A binder for this site on the phospholipase/carboxylesterase/thioesterase domain-containing protein from Anaerolineae faces a mixed chemical problem. Lysines and arginines lie among acidic side chains, polar loops and a few nonpolar patches, so charge, hydrogen bonding and shape must be satisfied together. Every structure and binding outcome here is computed, not measured.

Target sequence: MTPWQTVPLSGSLARIREPEQVEAPVFLLLHGWTGDEKVMEPFTRALPDGLWVLFRAPFPAPSQGYSWLAEIPQGGTQLEHFRPAIDHLEAWLHELERRFPQVDWQRKHWIGFSQGGATILAWALHHPQESQSLSVLAGFLPRGVSPYLERQVLLGKPVFIAHGTKDRIIPVDRAQRMASTLEESGARVTYCEEPVGHKVGTGCLRRWKPFWKEVEG

The starting design, a 65-residue minibinder, meets the site with a helix, a loop and three strands, and serves as the current lead until a variant outperforms it.

Starting sequence: MTEEEKLEKILDILPDIIDEKFNELGYSSLAYWFTEGDYFVLRLRVYLPNGVERYEIKIKKPKKQ

Predicted complex (target, then binder):
């Protein structure tokens, strides 16, 4: 079994585990506000074999950990607030492709928790061809996405959404509206909710496994 | 099943119990475990009015047989 390794990236790092199979897919995992790359390790237990990349967000958060946003926005999180994070992800993918050329970089699956969920949605709206599936875990859809959704940039895209009905950080009605909005724009949404707080419970982790069989066979 | 695998199964359920108890007391929290060297690390994040508190318990992995 390959060990976890820390790989330096321009302005940050990633926690990485190499696949057992050749030409494996890539799983890209983004933590939430004030977190770090280790937050995402538990989710890897539900993933298929692949290159598992757990990014550390590029910006310091106020008290501890890291953020995908350079500054805390007033008046809600807008899509444009993620431009700096997207720029880092573009550079980091280039760096990682050079370091791990033996995996299949055409099969990228993005997994985001909380703020990381909003970040992968922002990424996919700008780079839909670099996003073979999305898993939004206790996350939200940024504001200002209508122009992209009206152009159906996520048409046919598999999207898994998991949310706790007792979530006091991101109310579940936001996830329900996100699921409806994405479905109406043509994405293939699988929506799961369960009676937990700001986390993913065992029920939705169980529902996540068939999703991987659908998207990776 | 190895002793390490048995401990992992226990660690898979502890975060949910911890979060449930904190939620019952009105806190939002996120408990999880990860590996670091020879240790399992159980980390708990608690969202408080004045910030986020982080607590850790490090558990040394059992020796191989």
């Amino acid at each position: 079994m390959t060990p976890w390794q820390t790989v330096p990236l321009s302005g940050s790092l990633a926690r990485i585990r190499e696949p057992e199979q050749v030409e494996a897919p890539v799983f890209l995992l983004l933590h939430g506000w004030t977190g770090d790359e280790k937050v995402m390790e538990p989710f890897t237990r539900a993933l298929p074999d692949g290159l598992w990349v757990l990014f550390r967000a590029p910006f310091p958060a106020p008290s501890q950990g890291y953020s995908w946003l350079a500054e805390i926005p007033q008046g809600g999180t807008q899509l444009e607030h993620f431009r700096p994070a997207i720029d880092h992800l573009e550079a980091w993918l280039h760096e990682l492709e050079r370091r791990f050329p033996q995996v299949d970089w055409q099969r990228k699956h993005w997994i985001g928790f909380s703020q990381g969920g909003a970040t992968i949605l922002a990424w996919a709206l700008h780079h839909p061809q670099e996003s073979q599936s999305l898993s939004v875990l206790a996350g939200f859809l940024p504001r200002g996405v209508s122009p992209y959704l009206e152009r159906q940039v996520l048409l046919g895209k598999p999207v898994f959404i998991a949310h706790g009905t007792k979530d006091r950080i991101i109310p579940v009605d936001r996830a329900q509206r996100m699921a409806s909005t994405l479905e109406e724009s043509g994405a293939r949404v699988t929506y799961c909710e369960e009676p937990v707080g700001h986390k993913v419970g065992t029920g939705c982790l169980r529902r996540w496994k068939p999703f991987w069989k659908e998207v990776e066979g | 099943m190895t002793e390490e695998e048995k401990l992992e199964k226990i660690l898979d359920i502890l975060p949910d119990i911890i979060d449930e108890k904190f939620n019952e007391l009105g806190y939002s929290s996120l408990a999880y475990w990860f590996t670091e060297g020879d240790y399992f690390v159980l980390r708990l994040r608690v969202y408080l009015p004045n910030g986020v508190e982080r607590y850790e318990i490090k558990i040394k992995k059992p020796k191989k047989q």

Binder L30, in the first strand, rests against target F113 and K199, while binder R45, in the second, hydrogen-bonds to target T34 and Q64. How is L30Q/R45Y predicted to bind compared with the current lead?

Result: Far more weakly, with no reliable docking. Polar glutamine may suit the F113 ring poorly, though either substitution could be responsible.

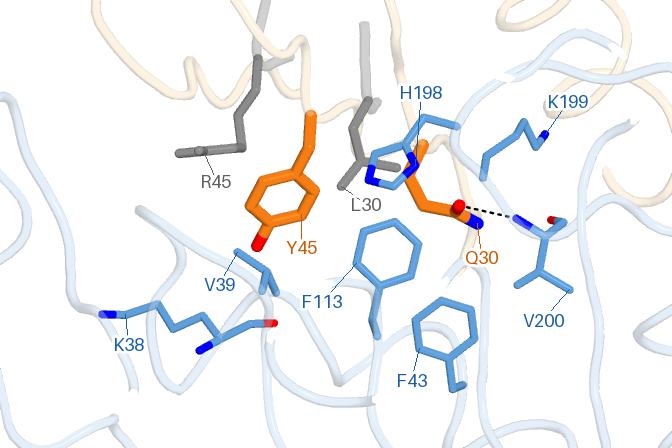
L30Q/R45Y near target F113 and K199, with old side chains gray, new ones orange and target residues blue. Only one of the repeated predictions is pictured each time, with dashes for its possible hydrogen bonds; only those that persist from model to model count as bonds in the text.

In the first strand, binder Y32 touches target V39, and binder F34 lies against target K38 and E41. Would Y32E/F34M be a step backward?

Result: Yes, predicted binding worsens sharply, and the binder finds no convincing position. Losing both rings probably removes broad packing surfaces, and glutamate is a poor partner for valine.

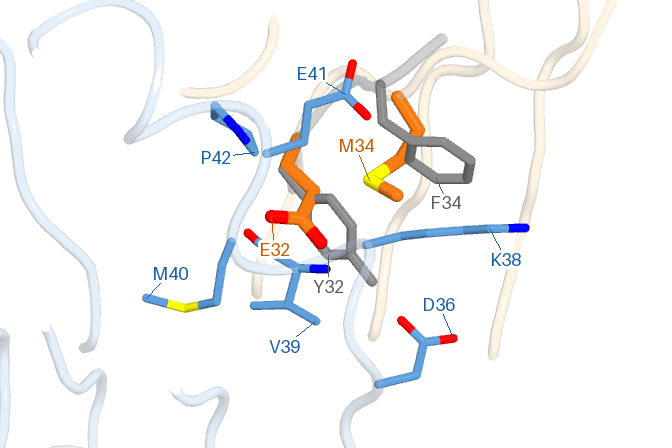
Y32E/F34M laid onto the earlier design's pose, near target K38, V39 and E41.

Binder D12, in the helix, forms a salt bridge with target R45. Binder S28, in the loop, touches target I169, L30 meets target F113 and K199, and third-strand E53 grazes target Q64. Is D12Y/S28M/L30G/E53T an improvement?

Result: No, it is a predicted step backward. The binder shifts, and its Y12 reaches target P42, T202, L205 and the V200 backbone, but its M28, G30 and T53 make no lasting contact. The new helix contacts apparently cannot offset the losses.

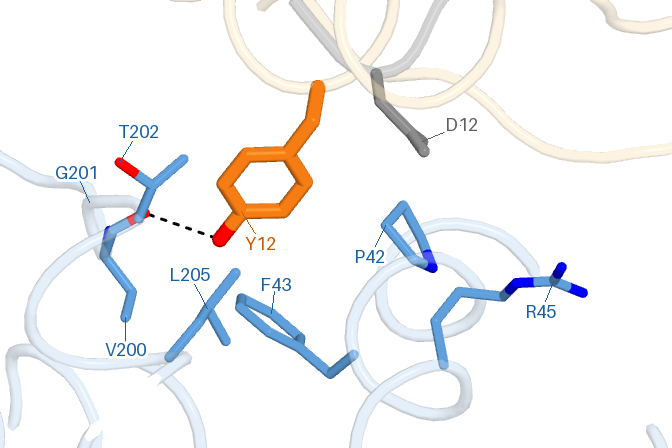
D12Y near target P42, R45, T202 and L205.

Binder F34 lies against target K38 and E41, and binder E53 only brushes target Q64. True or false: F34W/E53L would boost affinity?

Result: False; predicted affinity goes down. Tryptophan keeps the same partners and leucine has none, but the binder moves, losing the links from its D19 to target K199 and its G26 to target R168. The larger ring may force that displacement.

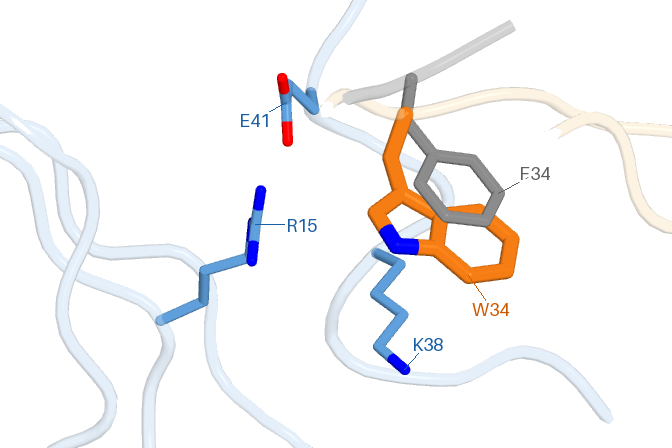
F34W near target R15, K38 and E41.

Binder D19, in the helix, lies against target K199 and pairs with its charge, while binder E53 skims target Q64. Does D19E/E53N reduce affinity?

Result: Yes, predicted affinity falls steeply, and no dependable complex emerges. Glutamate keeps the charge, so its extra length may be the trouble, although E53N could also contribute.

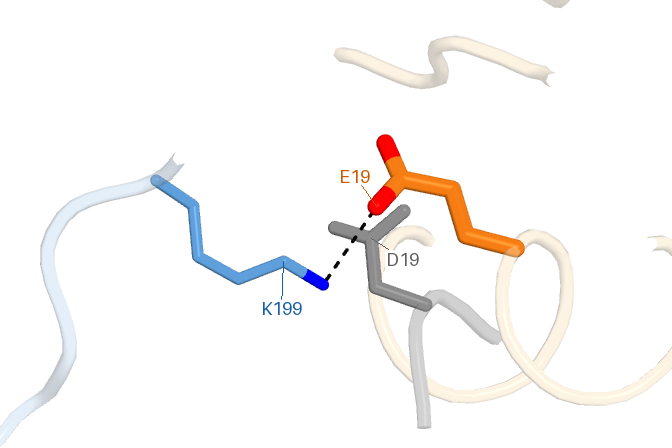
D19E beside target K199.

Binder D12 and D16 form salt bridges with target R45 and K199, respectively. In the second strand, binder R45 bonds to target T34 and Q64, and binder Y47 grazes target I169 and H198. How does D12A/D16N/R45Y/Y47L compare with the current lead?

Result: It is predicted to bind much more weakly, without a trustworthy pose. Two charge pairs and the arginine's hydrogen bonds are removed together, so no single loss can be blamed.

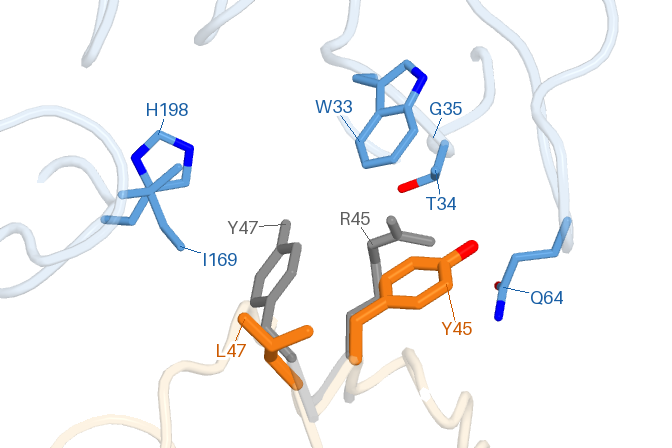
R45Y/Y47L laid onto the earlier design's pose, near target T34, Q64, I169 and H198.

Binder Y32 touches target V39, binder E36 in the first strand pairs with target K38, and binder R45 and E53 meet target Q64, with the arginine also holding target T34. Would Y32N/E36R/R45K/E53D set the binder back?

Result: Yes, severely, as the prediction settles on no clear arrangement. Among several possible causes, the new arginine could repel target K38.

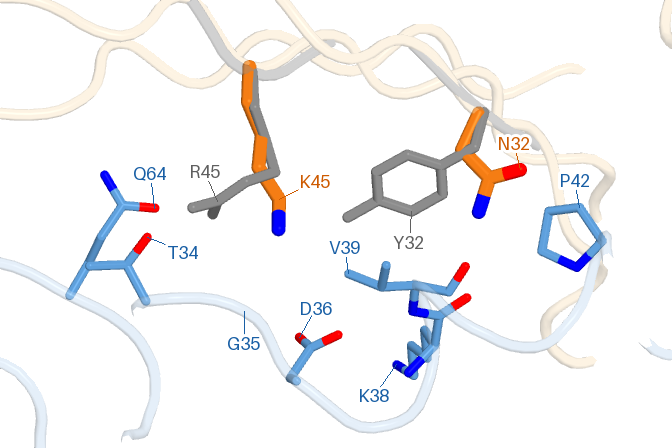
R45K/Y32N laid onto the earlier design's pose, near target T34, V39 and Q64.

Binder E36 pairs with target K38. Binder R43, in the second strand, pairs with target D36 but also sits near the like charge of K38. Is E36Q/R43T an improvement?

Result: No, it is a large predicted setback, with docking left uncertain. Any relief from repulsion seems outweighed by losing both salt bridges.

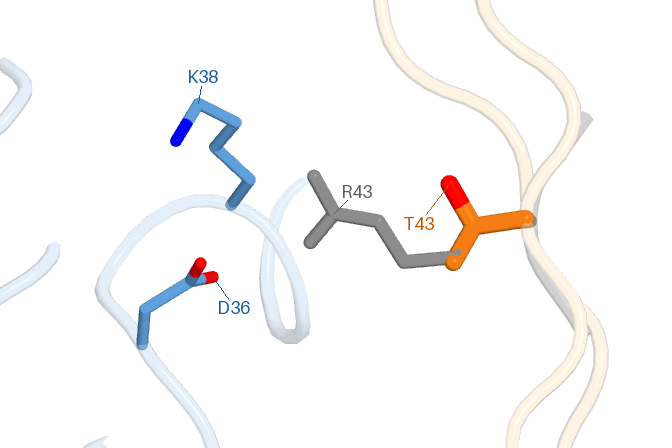
R43T near target D36 and K38.

The binder's Y32 ring meets target V39, and its F34 ring meets target K38 and E41. True or false: Y32D/F34Y would raise affinity?

Result: False; computed affinity drops. Both positions keep their partners, but the binder loses its G26 bond to target R168 and some packing against target I169 and K199. Aspartate beside nonpolar V39 is a plausible cause, since F34Y adds only a hydroxyl.

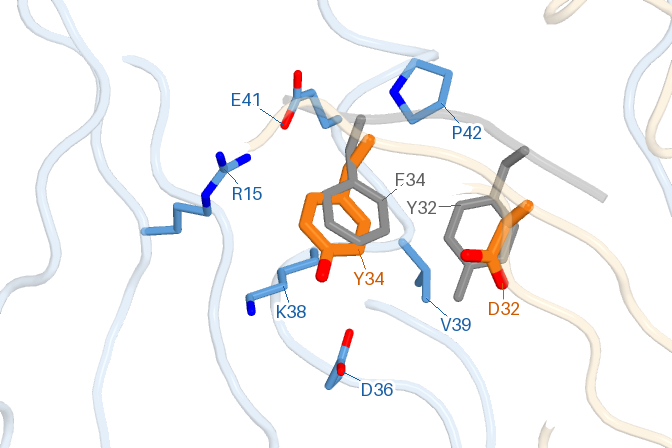
F34Y/Y32D near target K38, V39 and E41.

Binder R45 bonds to target T34 and Q64, and binder V52, in the third strand, makes a backbone hydrogen bond to Q64. Does R45I/V52P reduce affinity?

Result: Yes, predicted affinity decreases greatly, and the binder cannot be placed with confidence. Proline has no backbone NH and fits strands poorly, so it may disrupt the Q64 contact.

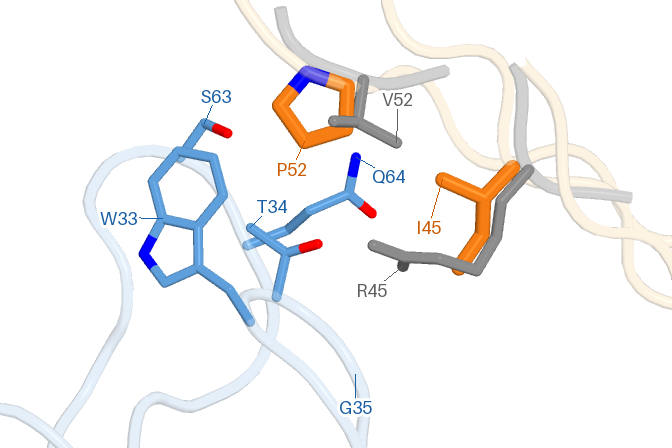
V52P/R45I near target T34, S63 and Q64.

Binder D16 pairs with target K199, the backbone of binder G26 bonds to target R168, binder L30 meets target F113 and K199, and binder E53 brushes target Q64. How does D16Y/G26E/L30Y/E53L fare against the current lead?

Result: Modelled binding is weaker. Binder Y16 spreads along target K199 to T202 and Y30 retains leucine's partners, but E26 merely leans on target R168 and L53 has no steady partner. Added packing may not repay the lost polar links.

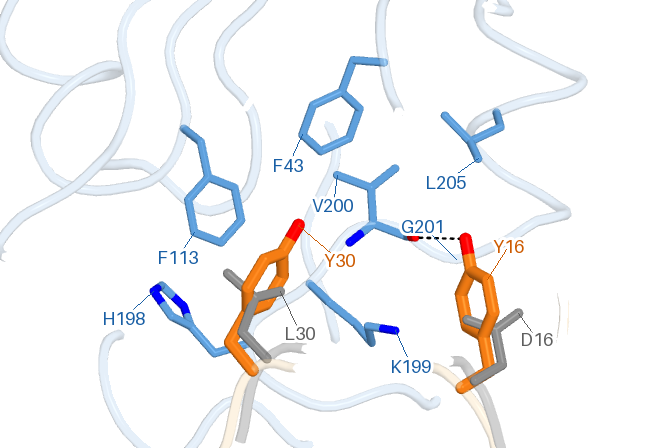
D16Y/L30Y near target F113, K199 and V200.

Binder Y27, in the loop, skims target R168, and binder E36 forms a salt bridge with target K38. Would Y27N/E36Y be a step backward?

Result: Yes, predicted binding worsens. Both new side chains only graze those partners, and binder N23 replaces G26 in bonding to target R168. Losing the charge pair is a likely cost.

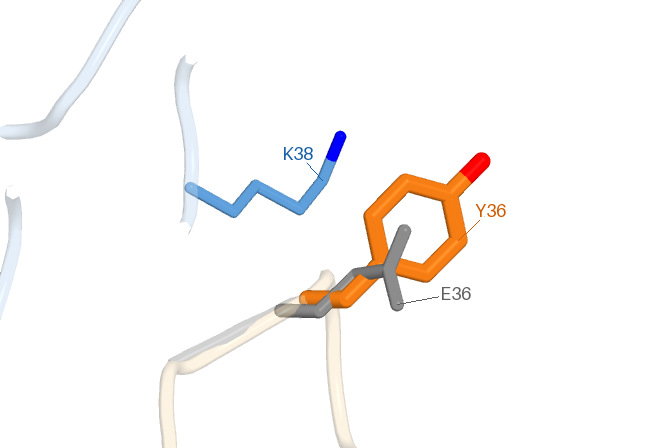
E36Y beside target K38.

In the binder's helix, D19 pairs with target K199, and N23 brushes target R168 and G197. Binder F34 lies against target K38 and E41, and binder R45 bonds to target T34 and Q64. Is D19N/N23D/F34Y/R45N an improvement?

Result: Yes, a predicted improvement, and it becomes the current lead. Binder D23 takes over from D16 and D19 in pairing with target K199 and also bonds to the target G197 backbone. Binder N19 still touches K199, Y34 keeps its partners, and N45 only grazes target V39. New backbone bonds join binder S29 to target K199 and binder V52 to target S63. The relocated charge may seat the binder better, though no substitution is isolated. Evidently the binder can do without its R45, so that loss alone may not explain the earlier setbacks.

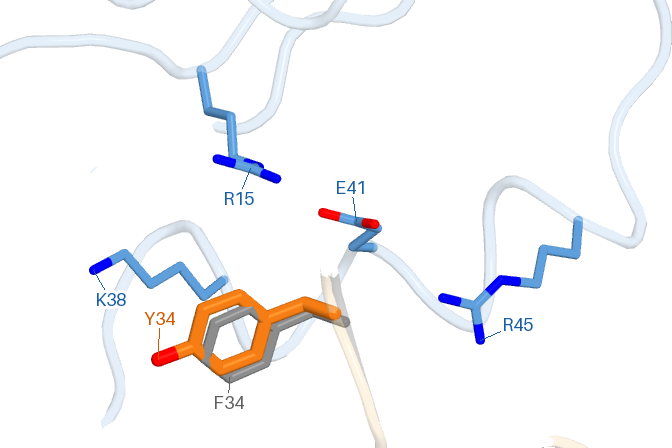
F34Y near target R15, K38, E41 and R45.

Binder D16 now just brushes target T202, while binder T35, in the first strand, makes backbone hydrogen bonds to target R15 and E41. True or false: D16E/T35D would boost affinity?

Result: True, predicted affinity goes up, and both substitutions are carried forward. The contacts are unchanged and do not explain the gain, though aspartate might feel some attraction to target R15.

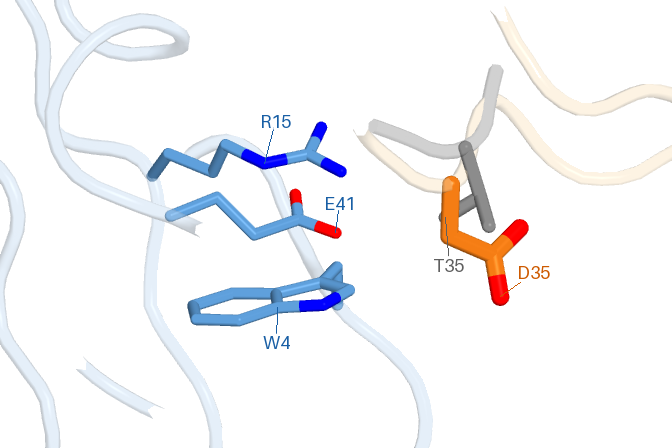
T35D near target W4, R15 and E41.

Neither binder P15, in the helix, nor binder V46, in the second strand, touches the target consistently. Does P15V/V46I reduce affinity?

Result: No, predicted affinity increases, making this the current lead. Neither replacement gains a target contact, so the benefit may be internal: removing proline could steady the helix, and isoleucine could fill the core better.

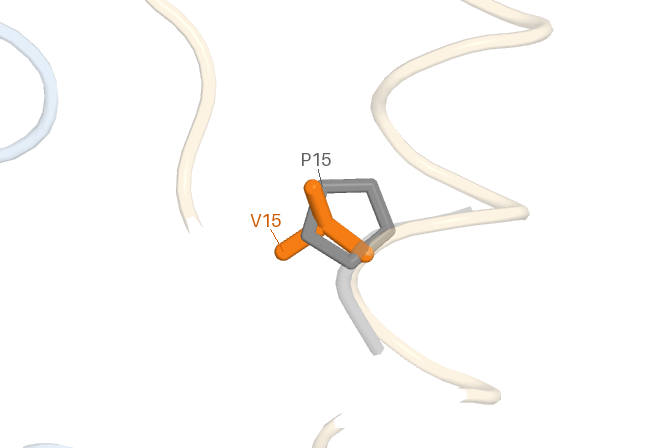
P15V, with no target residue close enough to be drawn.

Binder D23 holds target K199 and the G197 backbone. Binder R54, in the third strand, bonds to the target T34 backbone and rests against target Q64. How is D23L/R54I expected to bind compared with the current lead?

Result: Far more weakly, with no credible docking. Neither nonpolar side chain can supply those polar bonds, so two separate attachments probably go at once.

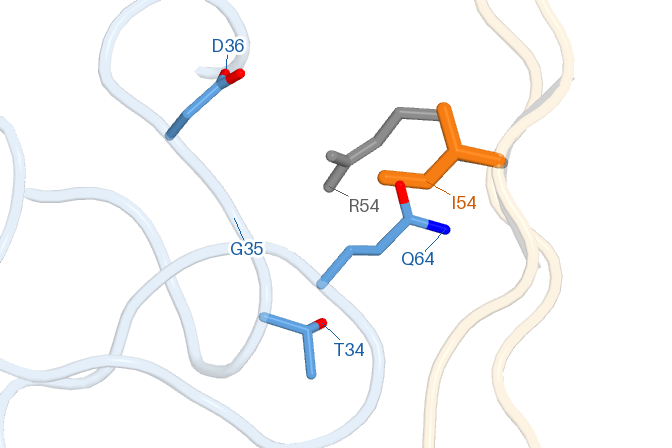
R54I laid onto the earlier design's pose, near target T34 and Q64.

Binder D12 grazes target R45, binder L30 meets target F113 and K199, and second-strand binder L48 brushes target W33. Binder V52 touches target T34 and makes backbone bonds to target S63 and Q64. Would D12N/L30P/L48N/V52I be a step backward?

Result: Yes, predicted binding worsens greatly. Binder N12 still grazes target R45, but P30 and N48 lose their partners and I52 keeps only target Q64. The binder's hold on target G197 and I169 also slips, perhaps because proline distorts the first strand.

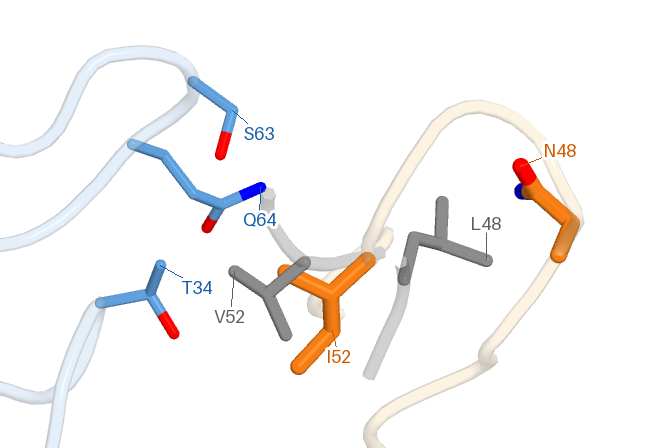
V52I/L48N near target T34, S63 and Q64.

The best design overall carries P15V/D16E/D19N/N23D/F34Y/T35D/R45N/V46I. It is predicted to bind far better than the start, with a confidently modelled interface.

Final sequence: MTEEEKLEKILDILVEIINEKFDELGYSSLAYWYDEGDYFVLRLNIYLPNGVERYEIKIKKPKKQ

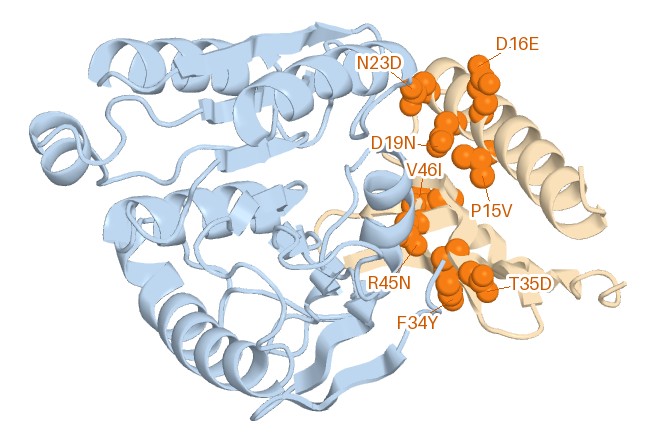
The final complex, with the target pale blue, the binder pale orange and side chains that differ from the start as orange spheres.

The predictions favor a binder that surrounds target K199 with aspartate at position 23, a short polar residue at 19, backbone bonding at 29 and leucine at 30, which also meets target F113. They favor tyrosines at binder 32 and 34 against target V39, P42, K38 and E41, and opposite charges, binder E36 and R43, for target K38 and D36. Binder V52 and R54 hold the target loops at T34 and Q64, and binder S28 and Y47 cover target I169. Backbone bonds from binder G26, W33 and D35 reach target R168, R45, and the R15 and E41 pair, respectively.

Because the substitutions came in groups, these preferences are inferences. The predictions discourage proline in the binder's contacting strands, small or acidic replacements for its Y32, removing the charges at 23, 36, 43 or 54, and trading polar bonds for bulk.